Researcher: What surface of the target does this binder cover?

Target, a bacterial DUF2797 domain-containing protein: MHTGALRKMHAALDPGTGRVRYTLQLGEAVIDLNGRLGTGLTVRATGERTCVLCGRAVTRFFGQGFCYPCSRDAPEASECIVRPELCRAHLGEGRDPAWERAHHDQEHLVYLSFTGGVKVGVTRSTQVPVRWIDQGAVQALPIARTPHRQCAGLIEVALKAVFADRTDWRAMLRHVQPPPDALPAQRPRALQAIPSALQAHALHAEAVVHLQYPVDHLPPKVRSVNLEKEPEVGGTLAAIKGQYLVWADGRVLNVRNHSGFHIELDDARPAGAPRS

Starting minibinder, 93 residues: MKKVTKEEFEKLPFLVKNLIANFLRIYSDDDEVTYGNVTFEETDSIEIDPEKGELRVYFGDKVAVIRGKGTDLPEFVEFEPDGVNYKYADEVE

Here is the predicted structure of the unmutated complex.
Amino acid sequence: MHTGALRKMHAALDPGTGRVRYTLQLGEAVIDLNGRLGTGLTVRATGERTCVLCGRAVTRFFGQGFCYPCSRDAPEASECIVRPELCRAHLGEGRDPAWERAHHDQEHLVYLSFTGGVKVGVTRSTQVPVRWIDQGAVQALPIARTPHRQCAGLIEVALKAVFADRTDWRAMLRHVQPPPDALPAQRPRALQAIPSALQAHALHAEAVVHLQYPVDHLPPKVRSVNLEKEPEVGGTLAAIKGQYLVWADGRVLNVRNHSGFHIELDDARPAGAPRS
Amino acid sequence: MKKVTKEEFEKLPFLVKNLIANFLRIYSDDDEVTYGNVTFEETDSIEIDPEKGELRVYFGDKVAVIRGKGTDLPEFVEFEPDGVNYKYADEVE
């Protein structure tokens, strides 16, 4: 049994195979999650919650794992994190201009991804391929390379007129496998939507990246668990995709969305859990 | 007590929208509510009580009562939340 504050699963892509490997850090333990496929795994919230930035105990989070002061003041919790078009870090602005410049005034990619449907997104180049893995993409295709975050955000805003900008998590977990050229077929449409002033950033010939997730089987129906309401989820682990743990009985847990929850991780099934 | 319109919701500070998202993530059956992307349509209704300094977000039989300062309608850009409580909707005055 392992205990600790939950953070997103760590993921790496094997470039030779396109296979994703997942680990989870709990305290000092690093747990191989791929090795738990087809075996019992139980996640149990202890009731403790701590801020992912400052470590203070909280009864309620503000945003994704923050206490109120951090959510108000920390650059990690600023609006430009989720709305890159608002970023002005390259102009020396933001909640913490030095931090924001170091993180946001660097090369970004605008990309298409297939997560159950085609969507557009933005990431720092240094977050490739982890950003794509975290959203459960099975294909990804860069379509623009920009000098800083705001430029990528402006291209993304323009592409939102043509492409979705959010992952439908149920569709993502259905694990649809599109044709290998599904995203390259969309490239001309994406490039045409880039504003004329930003066309110099376009990427015309990038190869699609393929990603394969550890899947034993996928349950026909899924139900998301919220550890606030349902503090224990366990049974046979059937798949890991995006930031989701998927149990054979159809319960799924978004690990990243539970950042800051203290949990016990156990390879024993809870009493009364169905066998599959 | 005044109802908040979609246009007024869109003007709410980012921190306030995140408090709304956290509330909806707890009580929604659908896990599509995520940090930074909550929409007005995901709520049943939103009301403001200027005398109490409260923003009330209704969903099902629950309400999030967000207290704060800054001020009232219509410009919400100045609302500074300092607390939130979740209650049954029939428990609010």

Modeller: Mostly loops and helices. The target offers hydrophobic side chains at F62, Y68, V82 and W169, among charged ones such as R60, R166 and K229. The binder covers them with helix 2, loop residues and strand 4. All structures and binding effects here are computed, and confirming them would take experiments.

Researcher: Taking the best design so far as each variant's parent, what do the loop substitutions D29Q and Y35F do?

Modeller: Predicted affinity falls. In the parent, D29 grazes the target's R170 and K229, while Y35 rests on G63 and Q64 and hydrogen-bonds to the A77 backbone. The variant has no reliable pose. Losing the tyrosine hydroxyl may matter, but either substitution could be responsible.

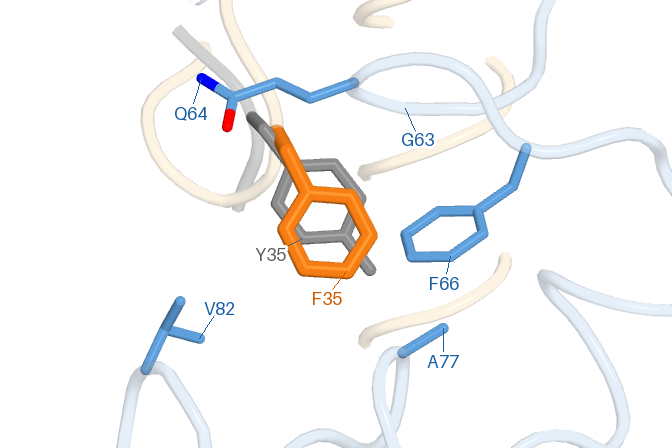
Y35F, with the old side chain gray, the new one orange, and target residues including G63, Q64 and A77 blue. In every panel, a dashed line is a polar contact in that particular model; the text counts only contacts that most of the models share.

Researcher: And F14I with L19P, in helix 2?

Modeller: Predicted affinity holds about level. F14 touches the target's E79 and V82, whereas I14 keeps only E79. P19, like leucine, meets target F62. New contacts elsewhere, including binder N18 with F62, may offset the loss. Neither substitution is kept.

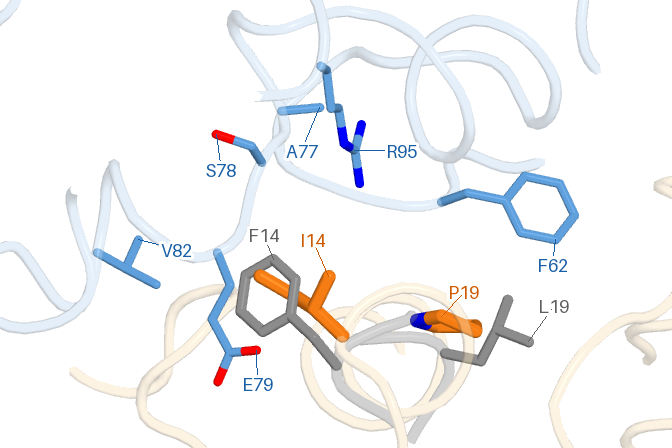
F14I and L19P with target F62, E79 and V82.

Researcher: What about F14L alone?

Modeller: It lowers predicted affinity. Phenylalanine's packing against target E79 and V82 gives way to an uncertain pose. Side-chain shape may matter here, since isoleucine is tolerated, at least alongside L19P.

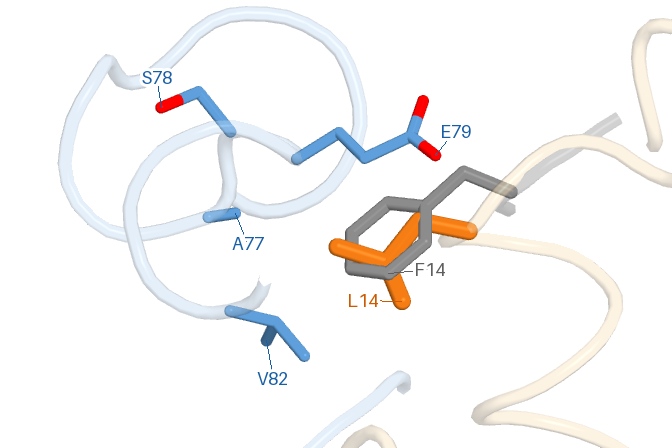
F14L beside target S78, E79 and V82.

Researcher: What does G83E do in strand 4?

Modeller: Predicted affinity barely moves, and the parent stays. Neither residue contacts the target steadily, which probably explains why the added charge is tolerated.

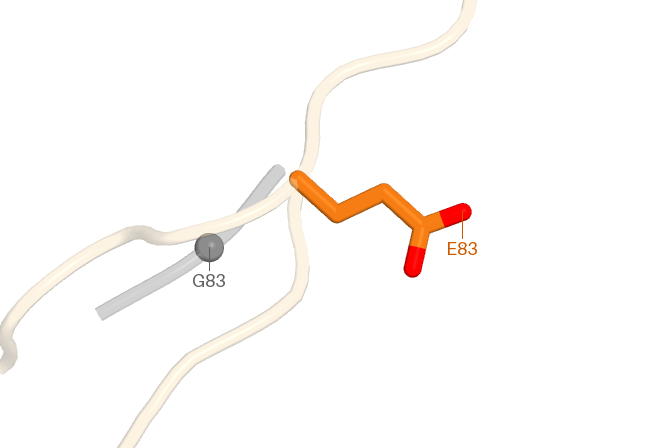
G83E, with no target residue near enough to draw.

Researcher: And D82G with Y86L, on that strand?

Modeller: There is little change in predicted affinity, so neither is retained. Position 82 makes no lasting contact either way. L86 keeps tyrosine's packing on target R60 and adds F62, suggesting the ring is dispensable in this pairing.

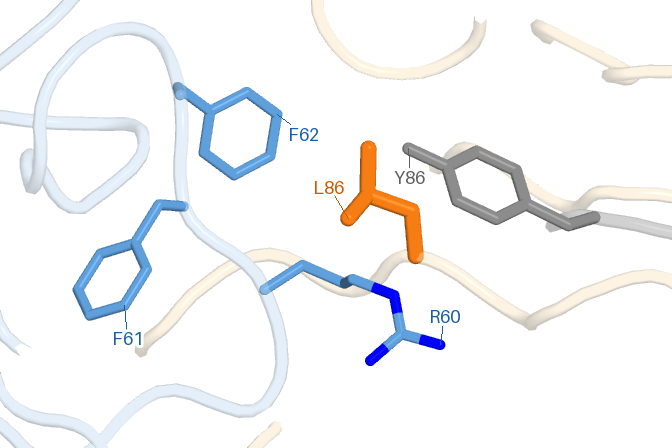
Y86L near target R60 and F62, with the old binder laid onto the new pose.

Researcher: How does D29I fare in the loop?

Modeller: Predicted affinity falls, and the binder cannot be placed with confidence. Aspartate only brushes target R170 and K229, but its negative charge may suit these positive neighbours. That would also fit the variant containing D29Q.

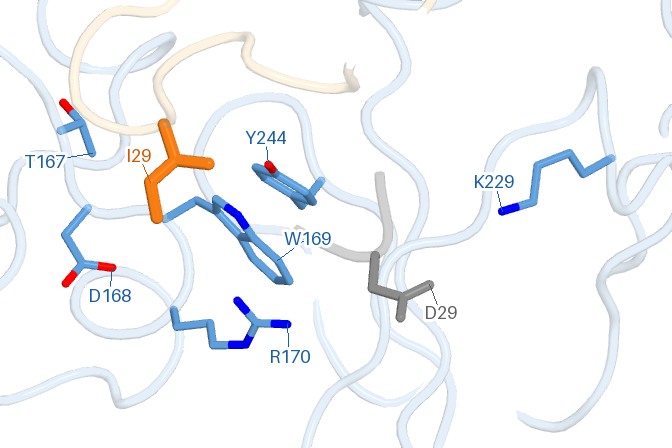
D29I laid onto the parent's pose, near target R170 and K229.

Researcher: What about N22L in helix 2 with D30I in the loop?

Modeller: Predicted affinity falls sharply. The parent's N22 hydrogen-bonds to the target's F61 backbone, and D30 lightly touches W169. No dependable pose emerges for the variant. Leucine's side chain cannot make that bond, though its effect cannot be separated from D30I's.

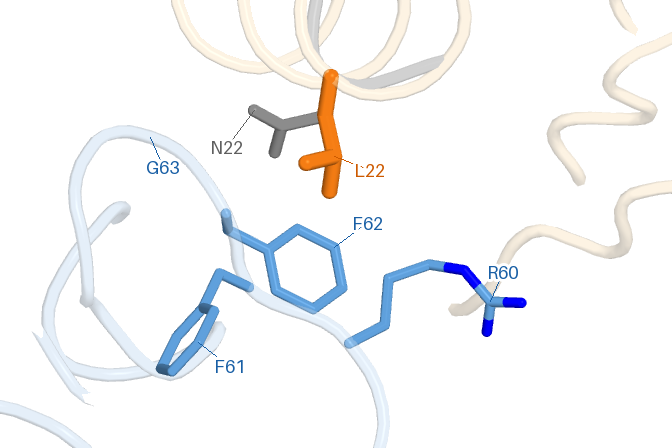
N22L laid onto the parent's pose, beside target F61, F62 and G63.

Researcher: And L19A, in helix 2?

Modeller: Predicted affinity rises, and this variant becomes the parent. Leucine lies against target F62, while alanine has no steady contact. The contacts alone don't explain the gain, though a smaller side chain might ease crowding.

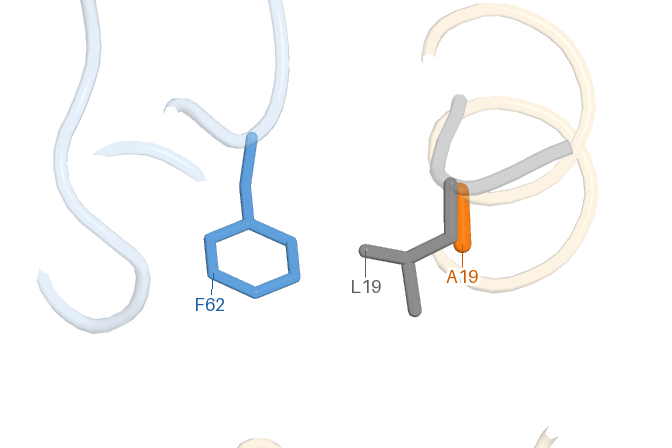
L19A beside target F62.

Researcher: What does N22D do, one helical turn along?

Modeller: It raises predicted affinity and is carried forward with L19A. Asparagine's hydrogen bond to the target's F61 backbone is replaced by one from aspartate to the G63 backbone, plus packing on F62. The short carboxylate may fit this target loop better.

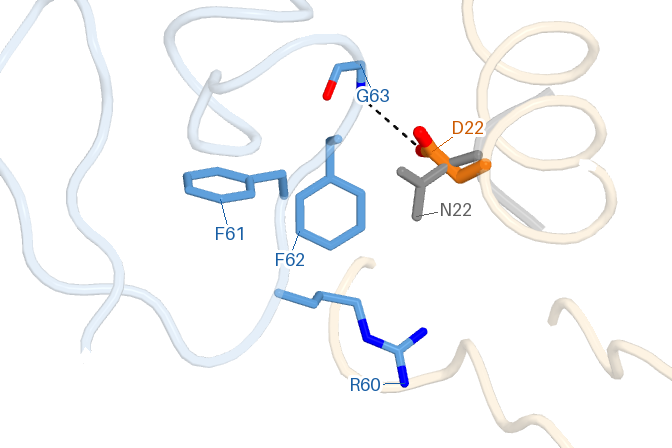
N22D with target R60, F61, F62 and G63.

Researcher: And R25Y, further along the helix?

Modeller: Predicted affinity is essentially unchanged, so R25 stays. Both residues lean on target N257 and hydrogen-bond to N226 through their own backbone, so arginine's charge appears unnecessary for these contacts.

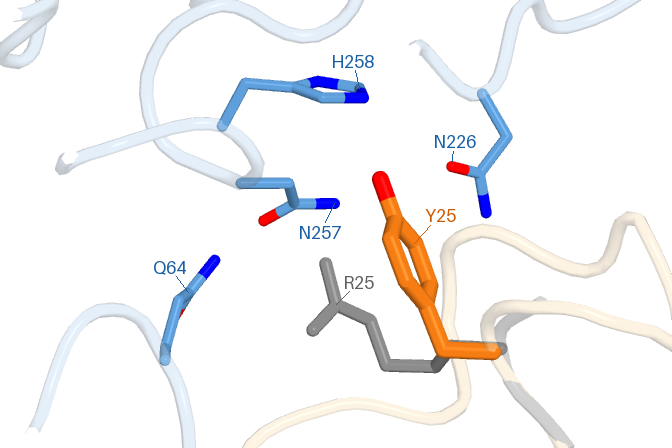
R25Y near target N226 and N257.

Researcher: What happens with F14A in the helix and D31E in the loop?

Modeller: A large fall in predicted affinity follows, with no trustworthy pose. In the parent, F14 covers target S78, E79 and V82, while D31 sits against W169 and hydrogen-bonds to S224 and Y244. Alanine removes packing surface, and glutamate's extra carbon may misplace the carboxylate. Either or both could account for the fall.

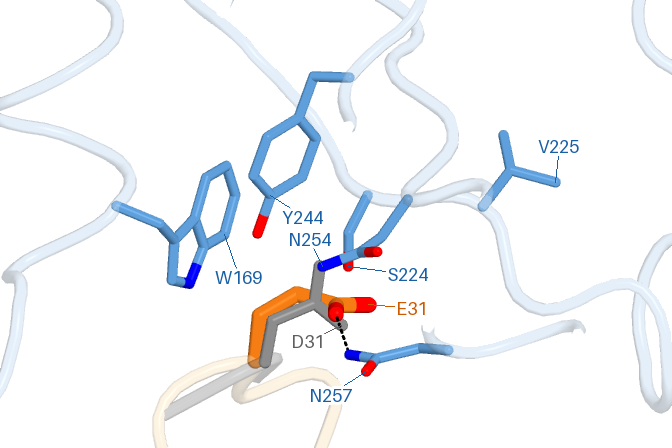
D31E among target W169, S224 and Y244.

Researcher: How about L15Y with I26L, both in helix 2?

Modeller: Predicted affinity falls steeply. Position 15 trades target S71 and R72 for Y68. L26 keeps isoleucine's contacts with target E228 and K229, while binder R25 loses its backbone bond to N226. Tyrosine's bulk or leucine's different branching may fit poorly, but the contacts leave the cause unclear.

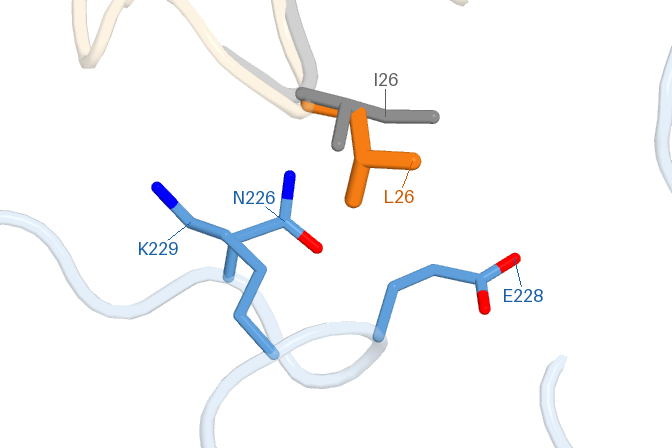
I26L beside target N226, E228 and K229.

Researcher: And L15P with I26V?

Modeller: Predicted affinity rises, and both join the parent. P15 rests on target Y68 and S71 instead of S71 and R72. V26 keeps the packing on target E228 and K229 and the backbone bond to K229, and adds N226. Compact side chains may seat the helix better, though neither substitution is isolated. Binder R25 loses its backbone bond here too, so that loss alone is unlikely to explain the previous fall. Binder D22's bond to G63 also disappears.

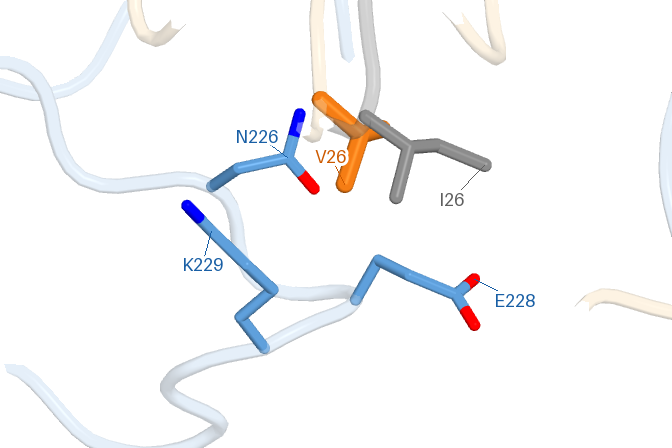
I26V beside target N226, E228 and K229.

Researcher: What does D31P do in the loop?

Modeller: Predicted affinity falls. Proline still touches target W169, S224 and Y244 and gains a backbone bond to N257, but aspartate's hydrogen bonds to S224 and Y244 are gone. Packing apparently cannot replace a polar partner for those hydroxyls.

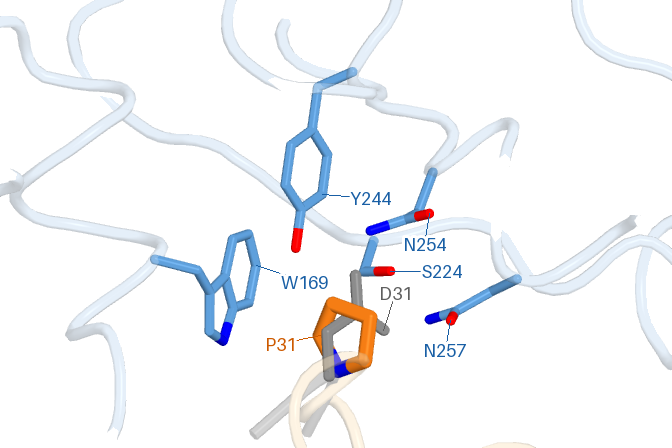
D31P with target W169, S224, Y244 and N257.

Researcher: And D22E in helix 2 with F79L in a loop?

Modeller: Predicted affinity stays about the same, and neither is adopted. D22 skims target F61 and G63, and E22 only F61. L79 settles against target F62 and Y68, where phenylalanine hardly reaches Y68. Losses elsewhere, including binder E80's salt bridge to R72, may cancel that gain.

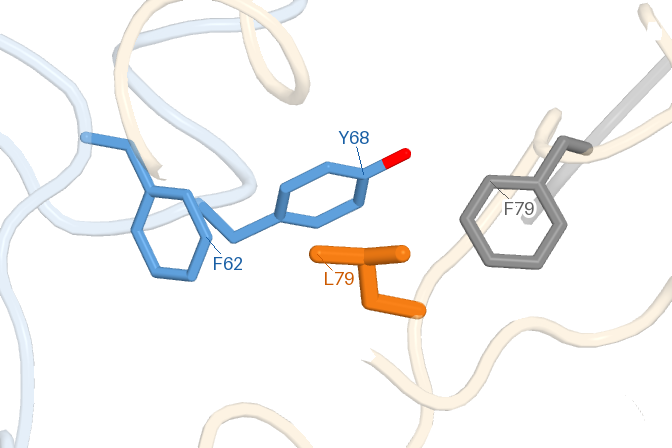
F79L near target F62 and Y68, with the old binder laid onto the new pose.

Researcher: Which design comes out best overall?

Modeller: The one carrying L15P, L19A, N22D and I26V. Its predicted affinity is far above the starting design's, and its interface is modelled with confidence.

Final sequence: MKKVTKEEFEKLPFPVKNAIADFLRVYSDDDEVTYGNVTFEETDSIEIDPEKGELRVYFGDKVAVIRGKGTDLPEFVEFEPDGVNYKYADEVE

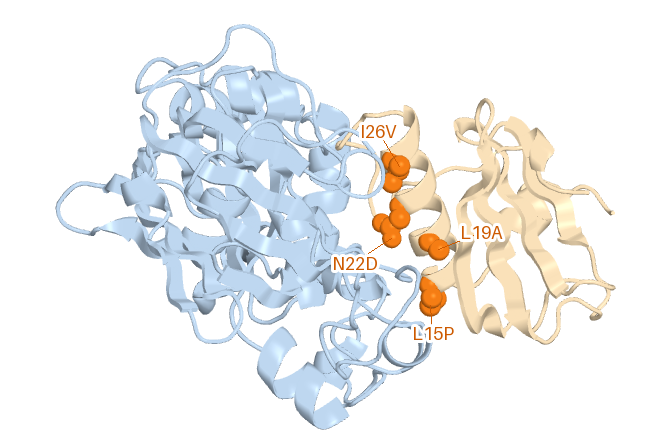
The final complex, with the target pale blue, the binder pale orange, and side chains that differ from the start as orange spheres.

Researcher: So what does this target want from a binder?

Modeller: Along helix 2, the predictions favor a sizeable hydrophobic residue, F14, against target E79 and V82, and compact ones elsewhere: P15 at Y68 and S71, A19 beside F62, and V26 at N226, E228 and K229. They prefer aspartate at binder position 22, with glutamate tolerated alongside F79L.

In the binder's loop, they favor D31 for hydrogen bonds to target S224 and Y244, D29 for its salt bridge to K229 in the final design, and possibly Y35's hydroxyl. Strand 4 adds contacts with target R60, F62, Y68 and R72, and tolerates the substitutions tried at 82, 83 and 86.

They argue against leucine at binder position 14, isoleucine at 29 and proline at 31. On the evidence of paired substitutions only, they also discourage F14A with D31E, L15Y with I26L, and making both 22 and 30 hydrophobic.